The nanobody covered a face of its target formed by two helical stretches and the loops beside them, a patch that mixed small and nonpolar side chains with charged and polar ones. The target was an HMA domain-containing protein from Bacillota, possibly a single domain of a larger chain.

Target sequence: MADLVATSLKVYGMRDAAAAQRAYDALRQIDGVQQISMNVTLRRINVTHTPRRGITQELVAALRSLGFYAQQKG

Starting nanobody (VHH): QVQLQESGGGLVQPGGSLRLSCAASGFTSSIDSMRWYRQAPGEEREFVAFIFVDIDIPNYADSVKGRFTISRDNGKNTLYLQMNSLKPEDTAVYFCVASLPGYGKSWGQGTQVTVSS

Backbone model:
Amino acid sequence: MADLVATSLKVYGMRDAAAAQRAYDALRQIDGVQQISMNVTLRRINVTHTPRRGITQELVAALRSLGFYAQQKG
Amino acid sequence: QVQLQESGGGLVQPGGSLRLSCAASGFTSSIDSMRWYRQAPGEEREFVAFIFVDIDIPNYADSVKGRFTISRDNGKNTLYLQMNSLKPEDTAVYFCVASLPGYGKSWGQGTQVTVSS
């Protein structure tokens, strides 16, 4: 079983369920992503993923391309 | 249901340029995004660049910004990677990936880029 790490993201702009679903679907497509936990009220997305080089940048870039403000926390 | 064929790899000297192509065929209307990853021997796969097919805003890894340009031919589902100012650390097999929500991901077989004196 591969080692997994978690990345916490602060995300603004998920105005409704459709926007949140689009963010979820985009992150799920990134190689190495295993689980996604979203809290729209707290503007947080927690991603459990493999420690592949560049994956956190890829996560943030995907959200920003969709028009969300996204920043890695921690 | 989507087939990807990369081309354009080769041997080039430091400072040189290559243009990679990735032609998508099959059920291409369901492609949501396309990406380039790369992997050098003994290393894990690394993100290079991606673009959503409906958003013309390219995204890059910090290591390639300013040197690489990702683009698409909108009518043909062909993804390109223009690689300029190549460095030895860019040596890798480059993979094209298409993401199809609900159907998963499709990977190309890869094309070798070697940057060497």
């Amino acid at each position: 079983m591969a080692d997994l790490v978690a990345t916490s993201l602060k995300v603004y702009g998920m105005r409704d369920a459709a926007a949140a679903q689009r963010a979820y679907d985009a992150l799920r497509q990134i190689d190495g992503v295993q689980q996604i936990s979203m809290n729209v009220t707290l503007r947080r997305i927690n991603v459990t993923h493999t420690p592949r080089r560049g994956i956190t940048q890829e996560l943030v870039a995907a959200l920003r391309s969709l028009g969300f403000y996204a920043q890695q926390k921690g | 249901q989507v087939q990807l064929q990369e081309s354009g790899g080769g041997l080039v000297q430091p400072g040189g340029s290559l243009r990679l192509s990735c032609a998508a065929s099959g059920f291409t209307s369901s492609i949501d995004s396309m990406r380039w990853y790369r992997q050098a021997p003994g290393e894990e796969r690394e993100f290079v660049a991606f673009i959503f097919v409906d958003i013309d805003i390219p995204n890059y890894a910090d290591s390639v910004k300013g040197r690489f340009t990702i683009s698409r031919d909108n009518g043909k589902n062909t993804l390109y990677l223009q690689m300029n100012s190549l460095k030895p650390e860019d040596t890798a097999v480059y993979f094209c990936v298409a993401s199809l929500p609900g159907y998963g991901k499709s990977w190309g077989q890869g094309t070798q880029v070697t940057v060497s004196s």

Residues are numbered sequentially along each chain, not by an antibody convention. All structures and binding changes came from prediction, and none was measured in the lab.

## Variant 1: F52Y

If F52Y were made, binding would probably be compromised. In the starting design, F52 of CDR2 rested against target A26, A62, S65 and L66, a largely nonpolar patch spanning both helices. The tyrosine variant could not be placed reliably on the target. Its added hydroxyl may have found neither room nor a partner to repay the loss of water. F52 was retained.

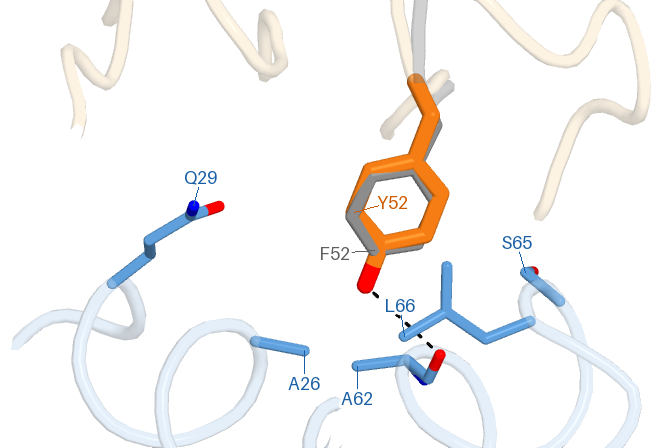
F52Y near target A26, Q29, A62, S65 and L66, with the old side chain gray, the new one orange and target residues blue. In every panel, a dashed line is a polar contact in that particular model; the text counts only contacts that most of the models share.

## Variant 2: N59E

Against the target, N59E was predicted to perform far worse than the best design so far. N59 in CDR2 had lain against target A61 and hydrogen-bonded to S65. With glutamate, the model found no dependable arrangement of the complex. A longer, charged side chain that cannot donate a hydrogen bond was plausibly a poor substitute for the neutral amide, and N59 stayed.

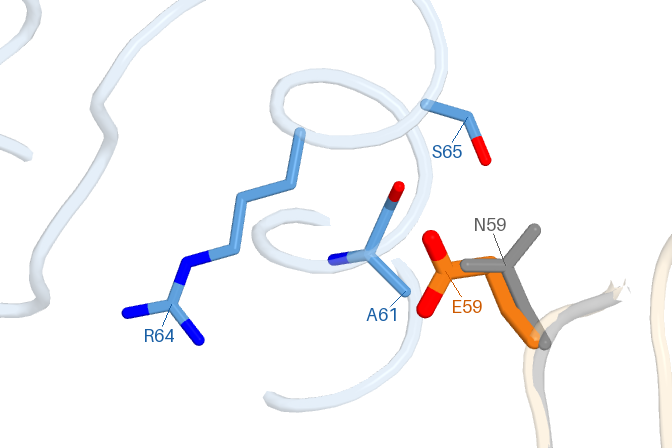
N59E, laid onto the earlier design's pose, near target A61, R64 and S65.

## Variant 3: R35Y

With R35Y, modelled binding deteriorated sharply. R35 in CDR1 had formed a salt bridge with target E58, which tyrosine could not reproduce, and the variant's position on the target was uncertain. Losing the charge pair was a likely cause, although the rigid ring may also have fitted badly. The change was discarded.

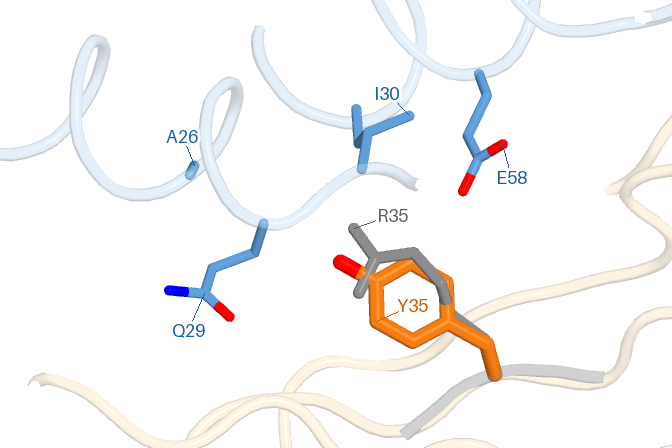
R35Y, laid onto the earlier design's pose, near target A26, Q29, I30 and E58.

## Variant 4: G104R

Between G104R and the best design so far, the predicted advantage went to the variant. Neither glycine nor arginine at this CDR3 position touched the target consistently, and the gain noted elsewhere was that binder framework residue E46 settled against target R53. These contacts did not readily explain the result, though replacing a flexible glycine may have altered the loop's preferred shape. G104R was carried forward.

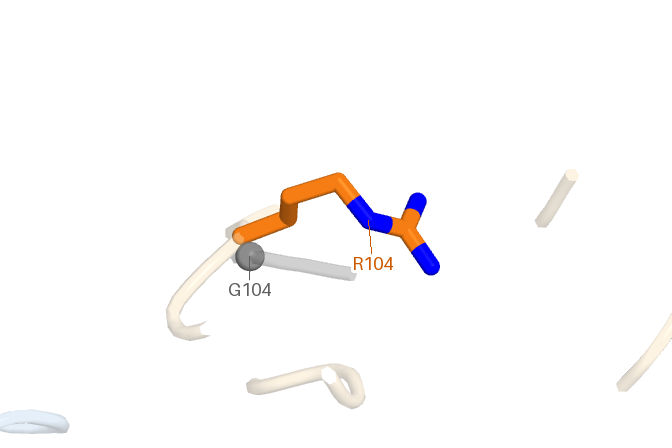
G104R, with no target residue close enough to be drawn.

## Variant 5: Y103F

The Y103F variant's engagement with the target likely remained steady. In the best design so far, Y103 of CDR3 lay across target Y24, D25 and R28 and hydrogen-bonded to D25. Phenylalanine gave up that bond but touched the same residues, suggesting that the ring mattered more than its hydroxyl. With no gain, the change was not adopted here.

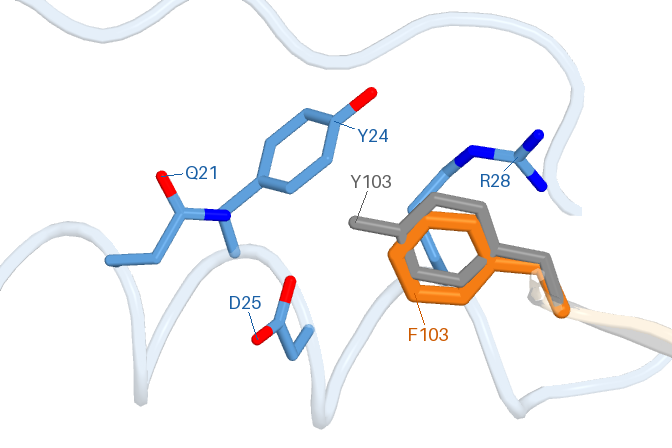
Y103F near target Q21, Y24, D25 and R28.

## Variant 6: S99Y

Making S99Y would probably damage binding severely. The small S99 in CDR3 had sat against target Q29, whereas tyrosine left the complex without a trustworthy model. The space beside Q29 was probably too tight for an aromatic ring, and serine was kept.

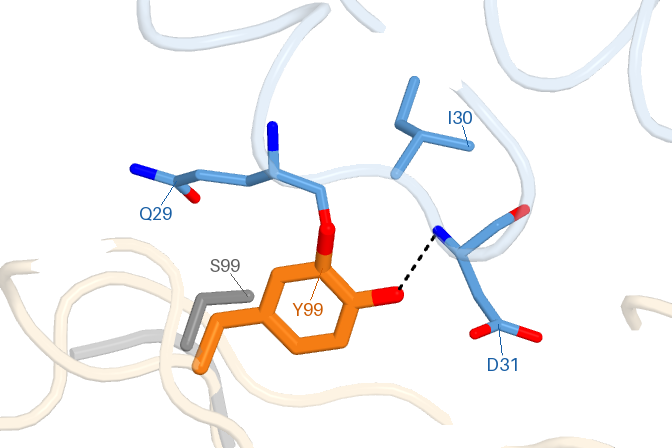
S99Y near target Q29, I30 and D31.

## Variant 7: M34Q

M34Q performed far worse in prediction than the best design so far. M34 in CDR1 had made no consistent contact with the target, yet the glutamine variant could not be docked convincingly. This position usually points into a nanobody's core, so a polar amide may have disturbed the support for neighbouring binder residues such as R35. Methionine remained.

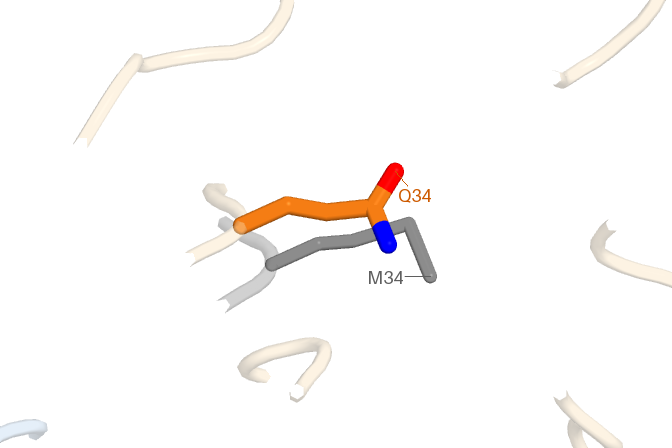
M34Q, with no target residue close enough to be drawn.

## Variant 8: Y103R

For Y103R, computed binding fell steeply. The ring of Y103 had covered target Y24, D25 and R28, and with arginine no reliable binding mode emerged. Arginine might have paired with D25, but it would also have brought positive charge close to R28. Since phenylalanine had been tolerated, the site appeared to prefer a neutral aromatic surface. The change was dropped.

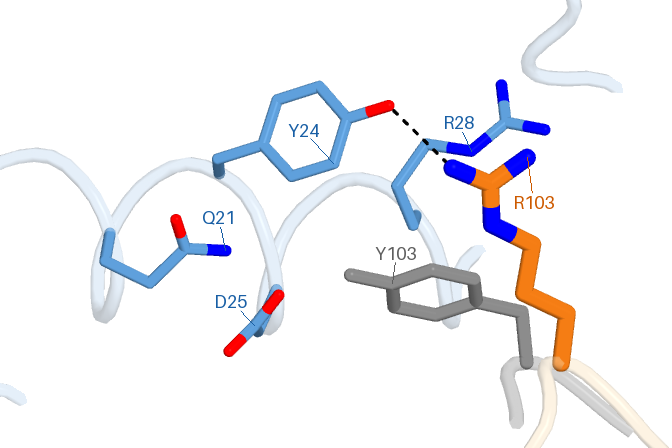
Y103R near target Q21, Y24, D25 and R28.

## Variant 9: D32F+R35Q+F50L

Between D32F+R35Q+F50L and the best design so far, the prediction heavily favored the latter. In CDR1, D32 had only grazed target Q29, while R35 had leaned on Q29 and paired with E58. F50 in CDR2 had covered target E58, A61 and A62. The variant had no dependable placement. Removing the salt bridge and shrinking the nonpolar contact could both have hurt, but the changes could not be judged separately, and none was kept.

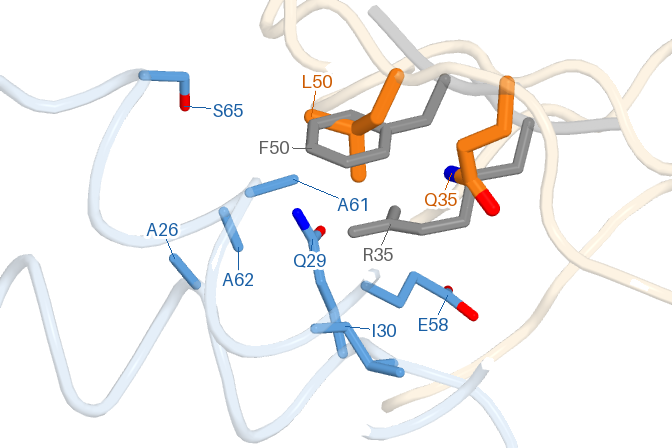
F50L and R35Q near target A26, Q29, I30, E58, A61, A62 and S65.

## Variant 10: R35F+S99G+K105N

With R35F+S99G+K105N, engagement with the target likely faded a great deal. Binder R35 and the CDR3 residues S99 and K105 had all touched target Q29, and R35 had also paired with E58. The model could not settle on a complex for the variant. The result echoed the earlier replacements of R35, but any of these changes might have contributed. All were set aside.

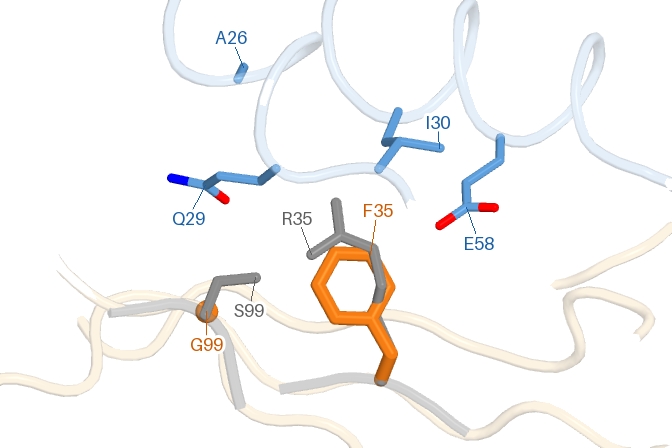
R35F and S99G, laid onto the earlier design's pose, near target A26, Q29, I30 and E58.

## Variant 11: K105R

If K105R were made, binding would probably be about the same. Lysine had rested against target Q29. Arginine hydrogen-bonded to the Q29 backbone and reached target D31, forming a salt bridge. Meanwhile, binder R35 lost its close contact with Q29, and framework Y37 lost its hydrogen bond to the D31 backbone. Gains and losses may have cancelled, and the best design so far was unchanged.

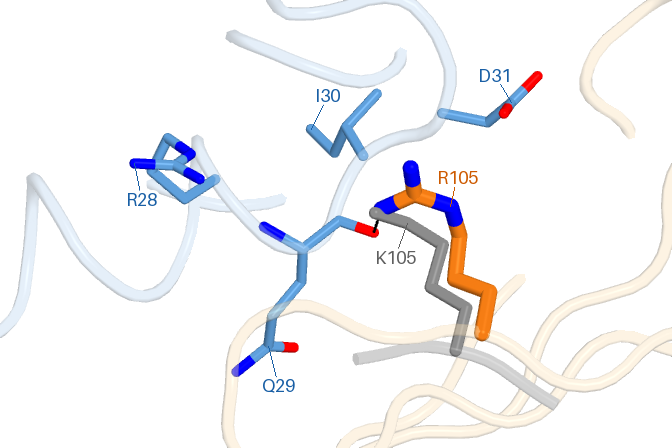
K105R near target R28, Q29, I30 and D31.

## Variant 12: D32K+Y103F+K105R

D32K+Y103F+K105R was predicted to outperform the best design so far. K32, like the aspartate before it, only brushed target Q29. F103 kept the ring contacts with Y24, D25 and R28 without the hydrogen bond, and R105 traded lysine's contact with Q29 for a salt bridge to D31. Binder Y37 and D62 lost hydrogen bonds to the target's D31 backbone and Q57, respectively.

Y103F and K105R had each been neutral alone, but D32K was never tried by itself, so the gain could have come from the charge reversal or from the combination. All three changes were carried forward.

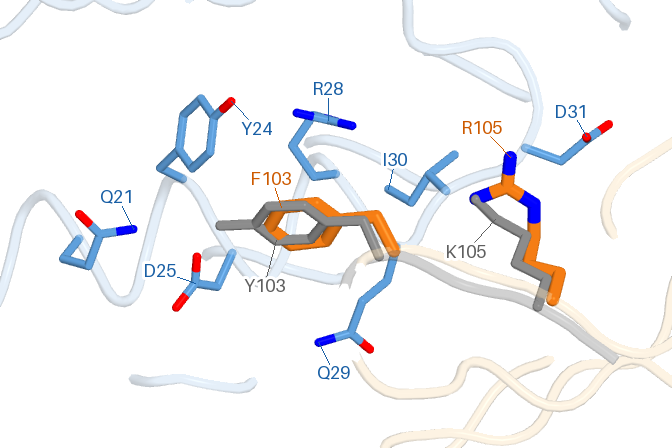
Y103F and K105R near target Q21, Y24, D25, R28, Q29, I30 and D31.

## Variant 13: I55N

With I55N, modelled binding improved. I55 in CDR2 had made a nonpolar contact with target L66. Asparagine instead hydrogen-bonded to both the backbone and side chain of target S65, and binder framework residue F47 gained contact with Q57. Backbone groups near the end of a helix often lack partners, which may explain why a small amide suited this spot. I55N was kept.

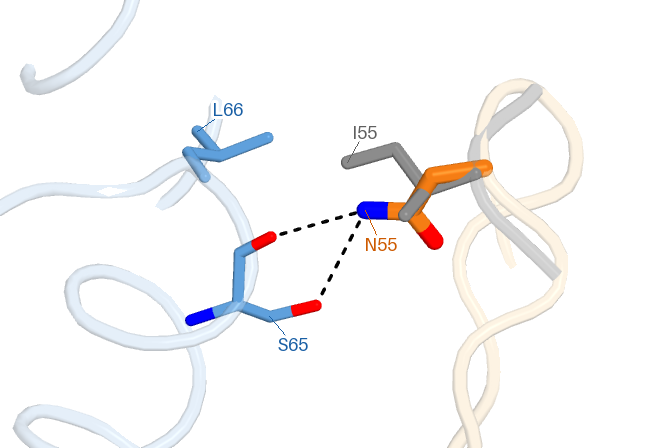
I55N near target S65 and L66.

## Variant 14: R105N

Set against R105N, the best design so far held a large predicted advantage. By this stage, R105 hydrogen-bonded to the backbone of target R28 and Q29 as well as pairing with D31. Asparagine scarcely reached Q29 and D31. Binder S99 also lost a hydrogen bond to the Q29 backbone and F47 lost contact with Q57, although Y37 gained a hydrogen bond to target R52. As lysine had served about as well as arginine earlier, the position seemed to need a long, basic side chain. R105 stayed.

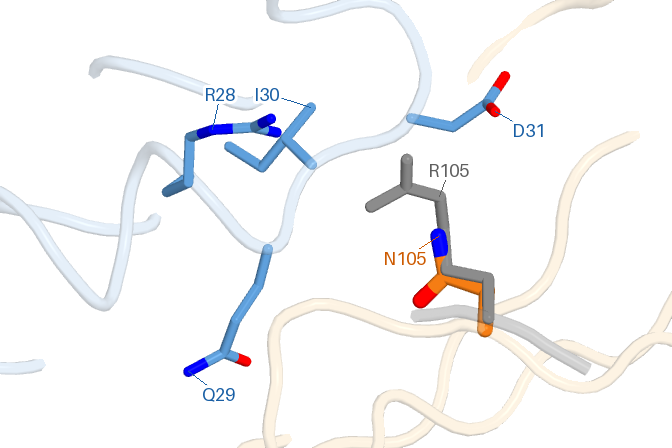
R105N near target R28, Q29, I30 and D31.

## Variant 15: S33L

The S33L variant's hold on the target likely weakened greatly. S33 in CDR1 had hydrogen-bonded to target Q29, and the leucine variant could not be positioned with any certainty. Leucine has no side-chain group to make that bond and may also have crowded Q29. Serine was retained.

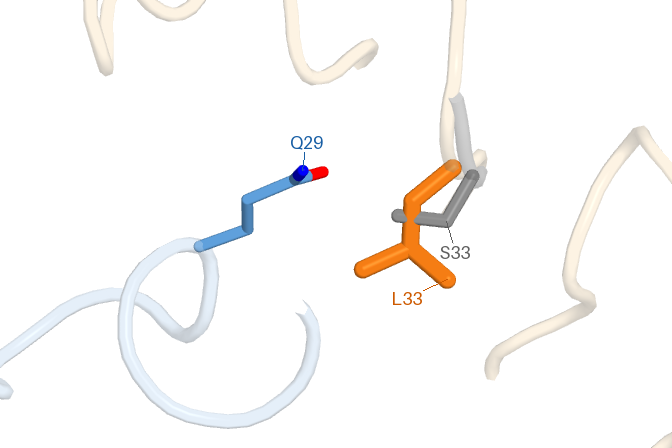
S33L near target Q29.

## Variant 16: S99N

If S99N were made, binding would probably be improved. Like serine, asparagine lay against target Q29 and hydrogen-bonded to its backbone, so the differences arose nearby. Binder R35 exchanged its nonpolar contact with Q29 for a hydrogen bond. R105 gained a hydrogen bond to the backbone of target I30, but lost its salt bridge with D31 and came close to the like-charged R28. Binder Y37 also lost contact with D31. On balance, the compact amide may have allowed a better polar network around Q29, where tyrosine had seemed too bulky. The change was adopted.

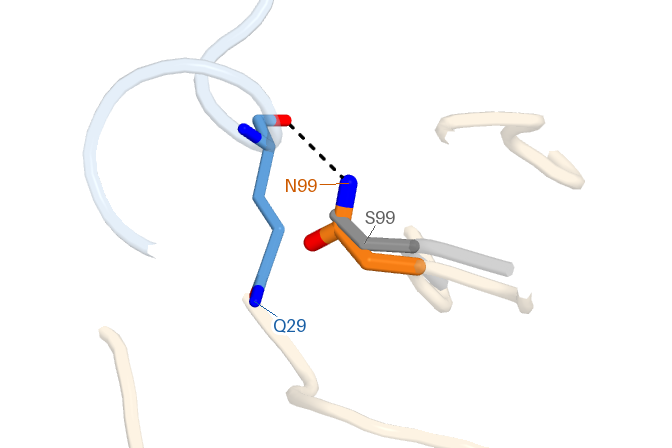
S99N near target Q29.

## What the predictions favored

The best design overall carried D32K+I55N+S99N+Y103F+G104R+K105R. It had a confidently modelled interface and was predicted to bind far better than the starting nanobody.

Final nanobody: QVQLQESGGGLVQPGGSLRLSCAASGFTSSIKSMRWYRQAPGEEREFVAFIFVDNDIPNYADSVKGRFTISRDNGKNTLYLQMNSLKPEDTAVYFCVANLPGFRRSWGQGTQVTVSS

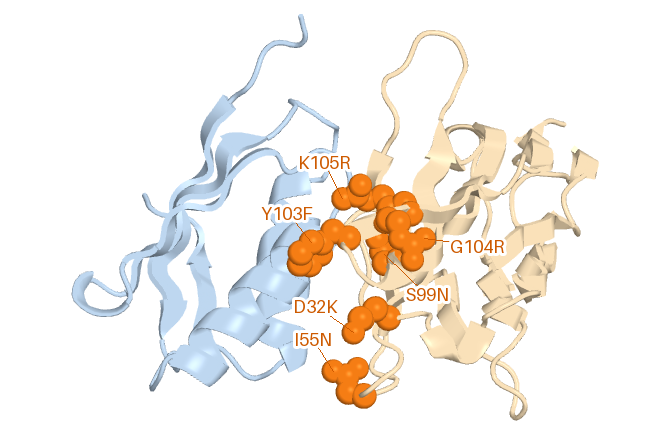
The whole final complex, with the target pale blue, the binder pale orange and side chains that differ from the start as orange spheres.

The predictions favored a polar network around target Q29, built from a small hydrogen-bonding residue at binder position 33, a compact amide at 99 and arginine at 35, which also paired with target E58. A long, basic side chain at 105 reached the target backbone from R28 to I30, and its salt bridge to D31 appeared dispensable.

Aromatic rings flanked this network. Binder F52 covered the patch around target A26, A62 and L66, F50 lay over E58, A61 and A62, and either phenylalanine or tyrosine at 103 suited Y24, D25 and R28. Neutral amides at binder 55 and 59 suited target S65. The framework contributed too, with Y37 and F47 against target E58, R45 pairing with D31, and E43 and E44 pairing with R53, although none of these was varied.

The predictions argued against bulk at binder 33 or 99, replacing R35, a hydroxyl on the ring at 52, an acid at 59, arginine at 103 and a short neutral residue at 105. Positions away from the contact surface also mattered, as the models preferred methionine to glutamine at 34 and arginine to glycine at 104.